# Mutating a nanobody against a Gemmata coiled coil protein

The starting design is a 116-residue nanobody set against a helical surface of its target, a coiled coil domain-containing protein from Gemmata, or possibly one domain of it.

Target: MLRTCVSCCALMIAGLTIGCNQSKDTTKDTKVTSTKKDELVIAYKGDLGKLEKQVDELKTKAEKAAGGEKAKLDAQLKDAGAKRDAAKKKLDELEKAAADKWEAVSKEAATAFDDLKKAVKE

Starting nanobody: QVQLVESGGGLVRTGGSLRLSCAASGSISQIISTKWYRQAPGLQREWIATIYSGGDVKYASSVEGRFTGSRENEETVYLYLNNLEPEDTAVYYCEVLDLDADGTYWGQGTQVTVSS

Co-folded model of the target and the binder:
């Protein structure tokens, strides 16, 4: 980004400087908005990886269970799988969202990830 | 309102190690990332690491390989400083980015002093 200079140190505080730092704009920089979106996508990809491991652990637990405990765990696993698929879909939508829509999608993604967290805990 | 407290700073000799922590408290909604910065006297604040909610960490090139960040839980992250050198002397700050768009939150900082 360049109009946005790179070779210089970032003046994170100064806001308006010239020379070799920052920035620039866009918009105020679309970058500022894109940066938060980009960080949120990175965060949710990490969260999804952790939650998918928990779904896998739940699957293993359900495979070893018997009787009523197995029935309960199987229902939990089905719900967690649906929530995992929903969270994946919202993360993909967030990553592709345009600058004027990503905040709304981010709230839907937050809900989907909270739902998945709850489903894997019980 | 979220409040941040950095701790773990101190005086160490060149080559020493410290563990800093950043603890958030108060009304926490959803922390997306916690960033570490440092500021030496007379210099501008320098970004040094970002710890994401999922545990991934990015480092500035000036500290990569020597510093390690980790997330203990939703409220607390650590920054492990190894092989410290006098130029690492600074006040270290954390900044939390919350899902709500209006704000980041900062702590008061913790002093790290590295002597020869």
């Amino acid at each position: 980004m360049l109009r946005t200079c790179v070779s210089c140190c970032a003046l994170m505080i100064a806001g308006l400087t010239i020379g070799c730092n920052q920035s620039k704009d866009t918009t105020k920089d679309t970058k500022v908005t894109s940066t938060k979106k980009d960080e949120l996508v990175i965060a949710y990809k990490g969260d999804l990886g952790k939650l998918e491991k928990q779904v896998d652990e739940l699957k293993t637990k359900a495979e070893k269970a018997a009787g009523g405990e197995k029935a309960k765990l199987d229902a939990q696993l089905k719900d967690a799988g649906a929530k995992r698929d929903a969270a994946k879909k919202k993360l993909d939508e967030l990553e592709k969202a345009a600058a004027d829509k990503w905040e709304a999608v981010s709230k839907e993604a937050a809900t989907a990830f909270d739902d998945l967290k709850k489903a894997v805990k019980e | 309102q979220v409040q941040l407290v950095e701790s773990g700073g101190g005086l160490v000799r060149t080559g020493g190690s410290l563990r800093l922590s950043c603890a958030a408290s108060g009304s926490i909604s959803q922390i997306i990332s916690t960033k570490w910065y440092r500021q030496a006297p007379g210099l501008q604040r320098e970004w040094i690491a970002t710890i994401y909610s999922g545990g991934d960490v990015k480092y500035a090139s000036s500290v990569e390989g020597r510093f390690t960040g980790s997330r203990e839980n939703e409220e607390t992250v650590y920054l492990y400083l190894n092989n410290l050198e006098p130029e690492d002397t600074a006040v270290y700050y954390c900044e939390v980015l919350d899902l709500d768009a209006d704000g980041t939150y900062w702590g008061q900082g913790t002093q790290v002093t590295v002597s020869s």

Every structure and outcome here comes from prediction, with nothing measured in the lab. Numbering is sequential along each chain, not an antibody scheme.

In CDR1, I32 packs against target E39 and L40, while S33 hydrogen-bonds to that glutamate and K35 forms a salt bridge with it. In CDR2, Y52 rests on target E39, I42 and A43, and both S53 and the G54 backbone hydrogen-bond to target D47. In CDR3, L97 meets target K36 and E39, while L99 lies against target L40 and makes a backbone hydrogen bond to target K36.

Each variant mutates the working design, the best nanobody so far.

## S to R at position 53, L to N at position 97

This variant is predicted to bind more weakly than the starting design. The model cannot place it confidently, so its contacts are unknown. Arginine may be too long for serine's place beside target D47, or polar asparagine may not replace leucine's packing.

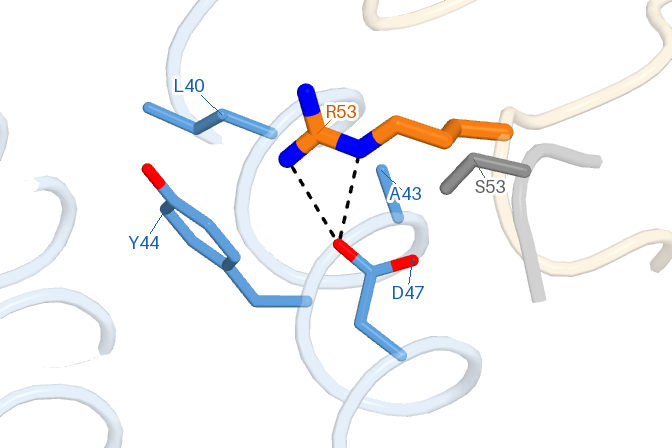
S to R at position 53 near target L40, A43, Y44 and D47, with the old side chain gray, the new orange and target residues blue. Each close-up shows one of several predicted models, with close polar atoms joined by dashes; some don't hold up in repeat predictions, and the text doesn't count them.

## I to L at position 32, A to P at position 101

Calculations indicate that this pair disfavors complex formation, and no reliable pose emerges. Leucine's different branching may fit target E39 and L40 less well, or proline may distort CDR3 where alanine grazed target K36.

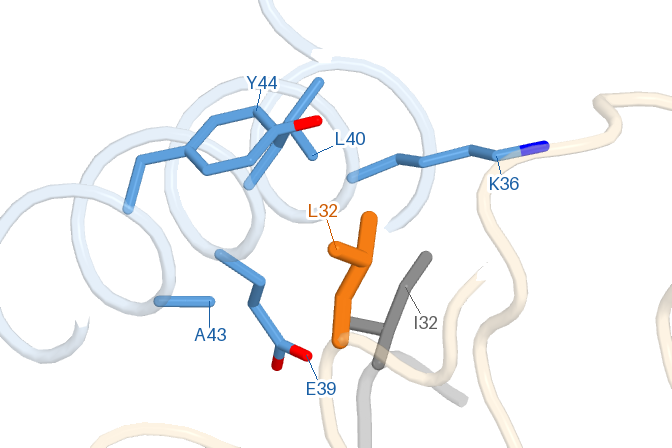
I to L at position 32, with target K36, E39, L40, A43 and Y44.

## L to F at position 99, A to Q at position 101

With these mutations, the binder is predicted to outperform the working design. F99 keeps the backbone bond to target K36 and the contact with L40, and its larger ring also reaches target S106, K107 and A110. Q101 packs against target K36.

The pose shifts: binder Q30 gains a hydrogen bond to target Y44, while binder L97 leaves target K36. Broader packing plausibly explains the gain, though neither mutation is tested alone. Both carry forward.

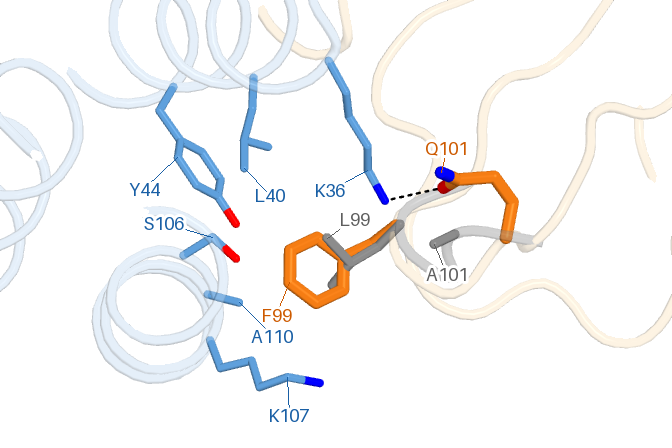
L to F at position 99 and A to Q at 101, with target K36, L40, Y44, S106, K107 and A110, and the old binder overlaid on the new pose.

## G to N at position 54, T to N at position 104

This binder is a weaker predicted hit than the working design, with no dependable pose. Binder T104 had no steady contact, so suspicion falls on replacing the flexible glycine whose backbone bonded to target D47.

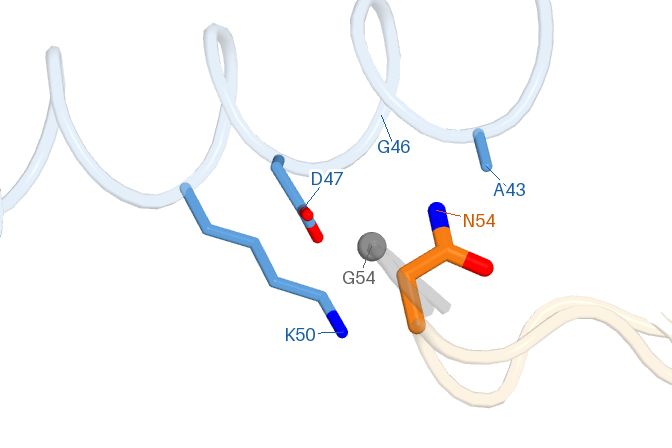
G to N at position 54, with target A43, G46, D47 and K50.

## I to V at position 32, S to D at position 33, Y to V at position 52

Against the working design, this variant loses heavily on predicted affinity. Its placement is uncertain. The valines shrink two packing residues, and aspartate puts a negative charge where serine bonded to target E39, inviting repulsion.

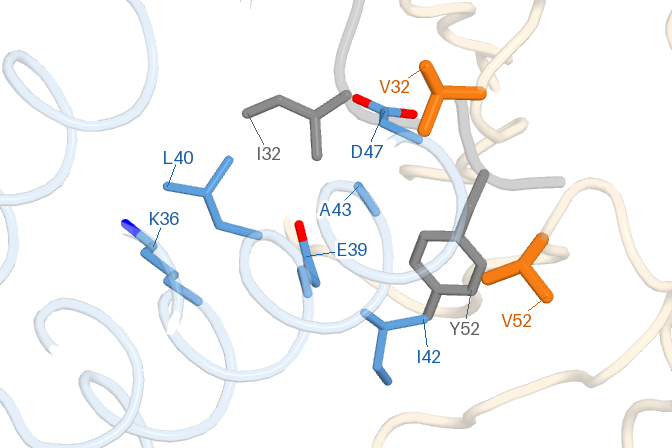
Y to V at position 52 and I to V at 32, with target K36, E39, L40, I42, A43 and D47.

## Q to I at position 30, G to K at position 54, Q to A at position 101

Here the modelled binding is far weaker than the working design's, and no pose is convincing. Isoleucine cannot make glutamine's hydrogen bond to target Y44, alanine offers target K36 less surface, and lysine may crowd the loop at target D47.

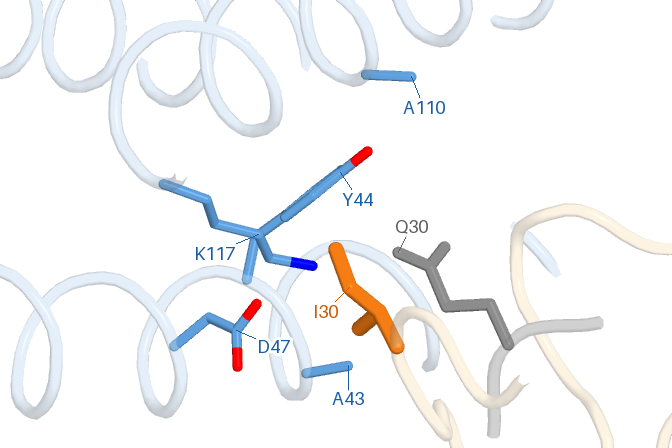
Q to I at position 30, with target A43, Y44, D47, A110 and K117.

## Q to F at position 30, S to R at position 53, T to K at position 104

Calculations indicate that this trio strongly disfavors complex formation, leaving the pose unresolved. It replaces side chains that hydrogen-bonded to target Y44 and D47. Arginine at 53 again appears in a losing variant, so an opposite charge near target D47 may not be enough.

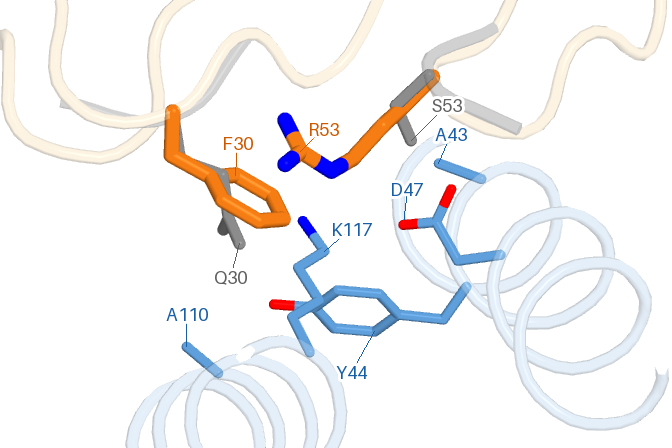
S to R at position 53 and Q to F at 30, overlaid on the earlier design's pose, with target A43, Y44, D47, A110 and K117.

## I to F at position 32, D to Y at position 56

With these in place, the binder is expected to underperform the working design by a wide margin. No trustworthy pose emerges. Aromatic rings may be too bulky where isoleucine met target L40 or where aspartate brushed target I42 and G46.

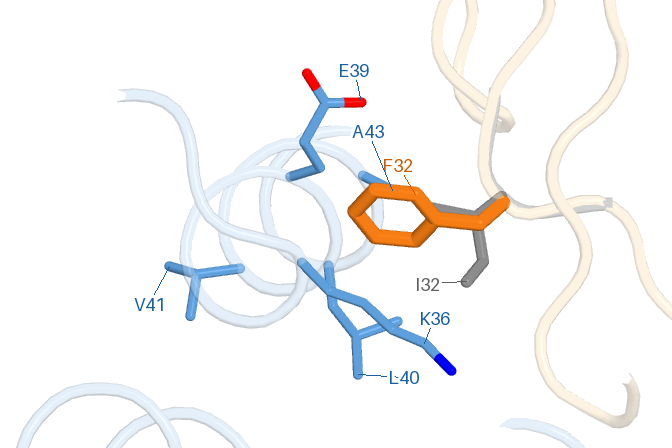
I to F at position 32, overlaid on the earlier design's pose, with target K36, E39, L40, V41 and A43.

## T to M at position 50, Y to F at position 52, G to Q at position 54

This is a weaker predicted hit than the working design. F52 lacks the hydroxyl, losing tyrosine's hydrogen bond to target E39, and also leaves target A43. Q54 bonds to the backbone of target I42 instead of to D47, and packs against target A43 and G46.

In the shifted pose, binder M50 and W47 reach target V32, and binder L97 regains target K36. These gains apparently cannot offset the losses, which include the bonds from binder Q30 and S53 to target Y44 and D47.

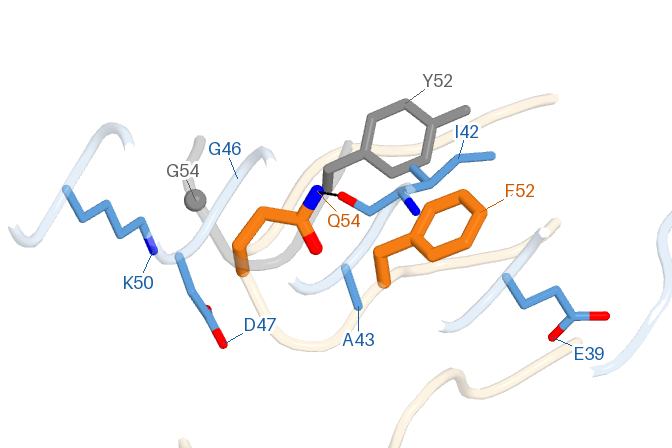
G to Q at position 54 and Y to F at 52, with target E39, I42, A43, G46, D47 and K50.

## G to D at position 55, D to T at position 56

Against the working design, this variant wins on predicted affinity. Where glycine had no steady contact, D55 forms a salt bridge with target K50. T56 packs against target I42, which aspartate only skimmed. Moving the negative charge along the loop seems to suit both the lysine and the hydrophobic isoleucine. Both mutations carry forward.

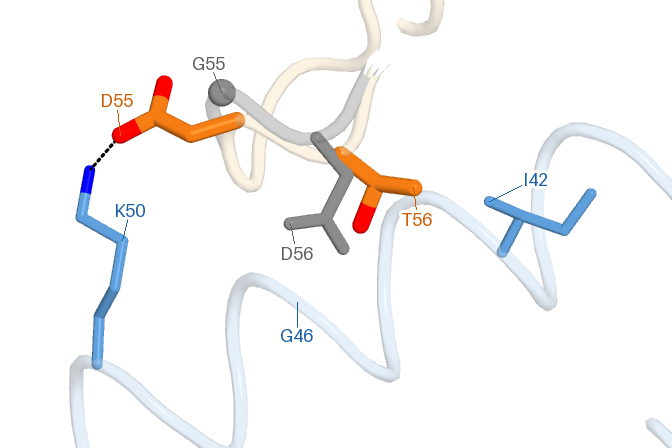
D to T at position 56 and G to D at 55, with target I42, G46 and K50, and the old binder overlaid on the new pose.

## G to P at position 54, D to Q at position 102, T to V at position 104

The predicted binding is much weaker than the working design's, with no settled pose. Binder positions 102 and 104 had no steady contacts. Proline is the likelier cause, since it has no backbone NH to offer target D47.

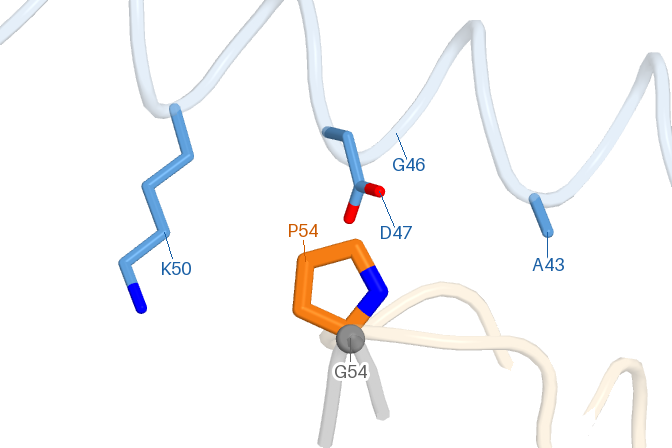
G to P at position 54, with target A43, G46, D47 and K50.

## G to I at position 54, D to L at position 98

Calculations indicate that this pair disfavors complex formation. The pose shifts, and binder L98 and I32 engage target K36. But I54 only grazes target K50, and CDR2 loses both bonds to target D47, the salt bridge to K50 and its threonine's contact with I42, probably the greater cost.

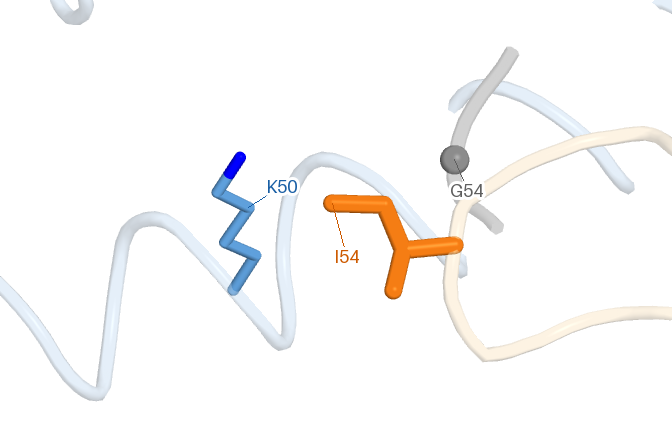
G to I at position 54, with target K50 and the old binder overlaid on the new pose.

## I to T at position 28, G to I at position 54

With these mutations, the binder is predicted to fall far short of the working design. Binder position 28 has no steady contact before or after. Again the pose shifts, I54 merely brushes target K50, and both bonds to target D47 disappear. The contacts do not explain why this drop is larger.

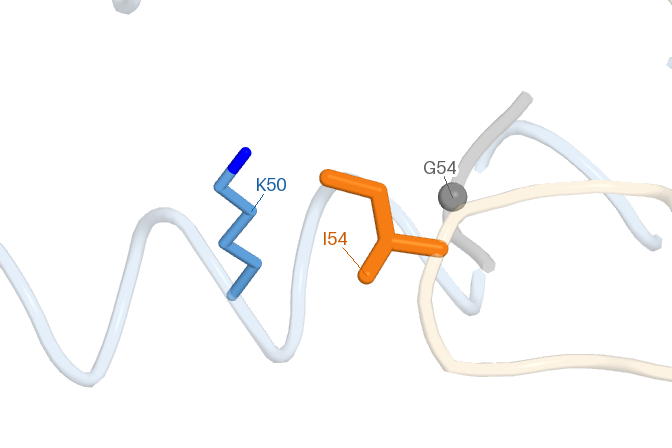
G to I at position 54 beside target K50, with the old binder overlaid on the new pose.

## S to G at position 53, G to I at position 54, K to R at position 58

This binder is a stronger predicted hit than the working design. G53 gives up serine's hydrogen bond, but I54 now keeps the backbone bond to target D47 and packs against target D47, K50 and L51. R58 packs against target I42 as binder T56 leaves it, and binder I32 gains target K36.

Glycine at 53 may supply the flexibility that lets isoleucine settle, although R58 could also contribute. All three mutations carry forward.

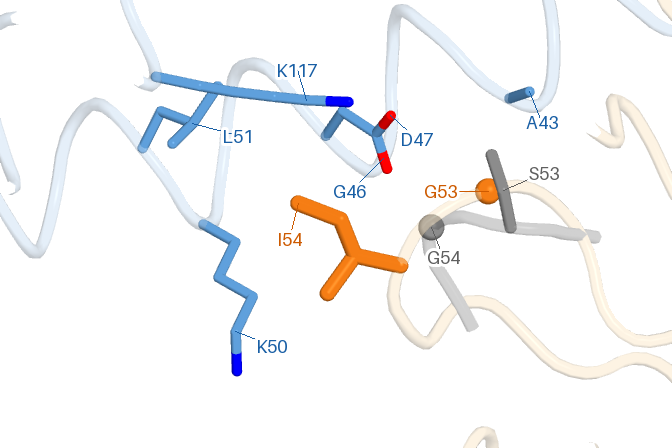
G to I at position 54 and S to G at 53, with target A43, G46, D47, K50, L51 and K117.

## I to E at position 32, R to I at position 58

Against the working design, this variant loses badly on predicted affinity and cannot be placed reliably. Glutamate brings negative charge beside target E39 and hydrophobic L40, probably a poor match, while the shorter isoleucine may not reach target I42.

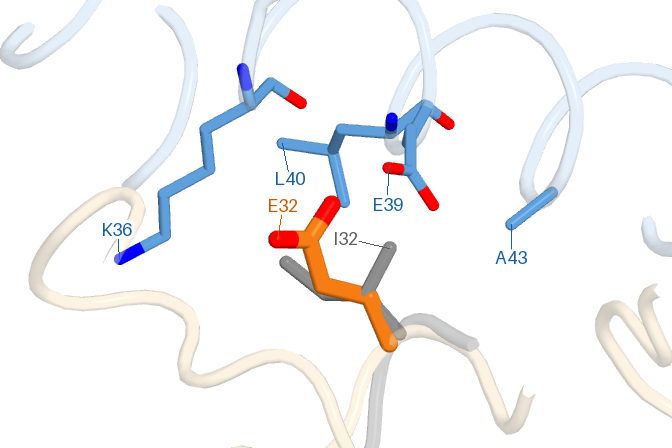
I to E at position 32, overlaid on the earlier design's pose, with target K36, E39, L40 and A43.

## G to P at position 53, F to V at position 99

The computed binding is far weaker than the working design's. The pose shifts: P53 lands on target L40, and V99 trades phenylalanine's contacts for target W102 and E103. Binder I32 and S33 both lose target E39. A stiffer CDR2, a smaller side chain at 99, or both could be responsible.

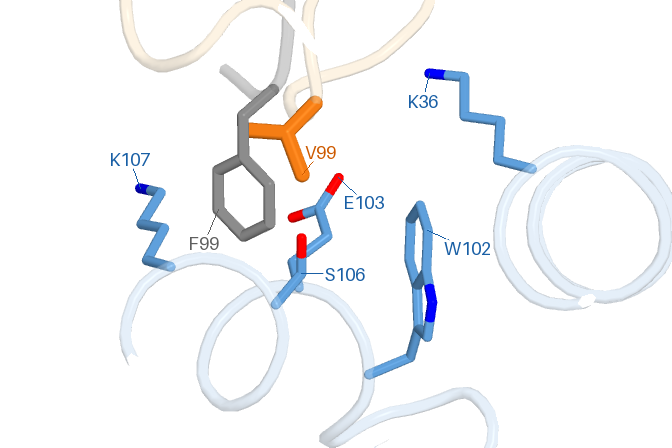
F to V at position 99, with target K36, W102, E103, S106 and K107, and the old binder overlaid on the new pose.

## What this target wants from a binder

The best design carries G53, I54, D55, T56, R58, F99 and Q101. It is predicted to bind far better than the start, with a confidently modelled interface.

Final nanobody: QVQLVESGGGLVRTGGSLRLSCAASGSISQIISTKWYRQAPGLQREWIATIYGIDTVRYASSVEGRFTGSRENEETVYLYLNNLEPEDTAVYYCEVLDFDQDGTYWGQGTQVTVSS

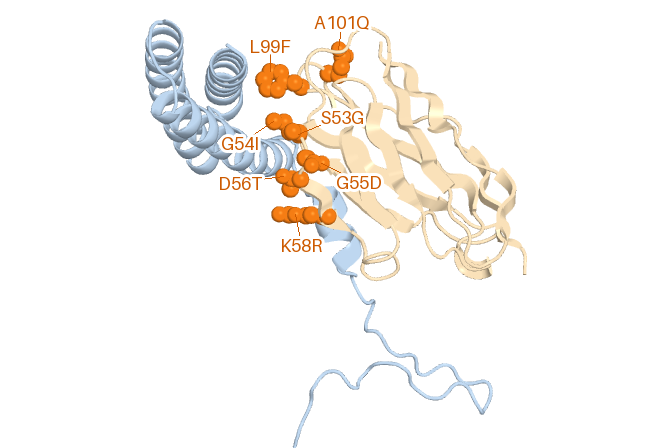
The final complex, with the target pale blue, the binder pale orange and side chains that differ from the start as orange spheres.

The predictions favor surrounding target E39 with a hydrogen-bonding S33, a positive K35, and packing from I32, Y52 and L97. In CDR3, they favor a large aromatic at 99 spanning target L40, S106, K107 and A110, with the backbones of F99 and Q101 bonding to target K36.

In CDR2, they favor a backbone bond from 54 to target D47 and a long side chain at 58 against target I42. Hydrophobic I54 gains only when accompanied by G53 and R58. An acid at 55 may help near target K50, though that salt bridge is not among the final design's main contacts.

The predictions argue against acids near target E39, proline at 53 or 54, arginine at 53, replacing I32, and shrinking 52 or 99. Because every variant combines mutations, these preferences are inferences from the combinations.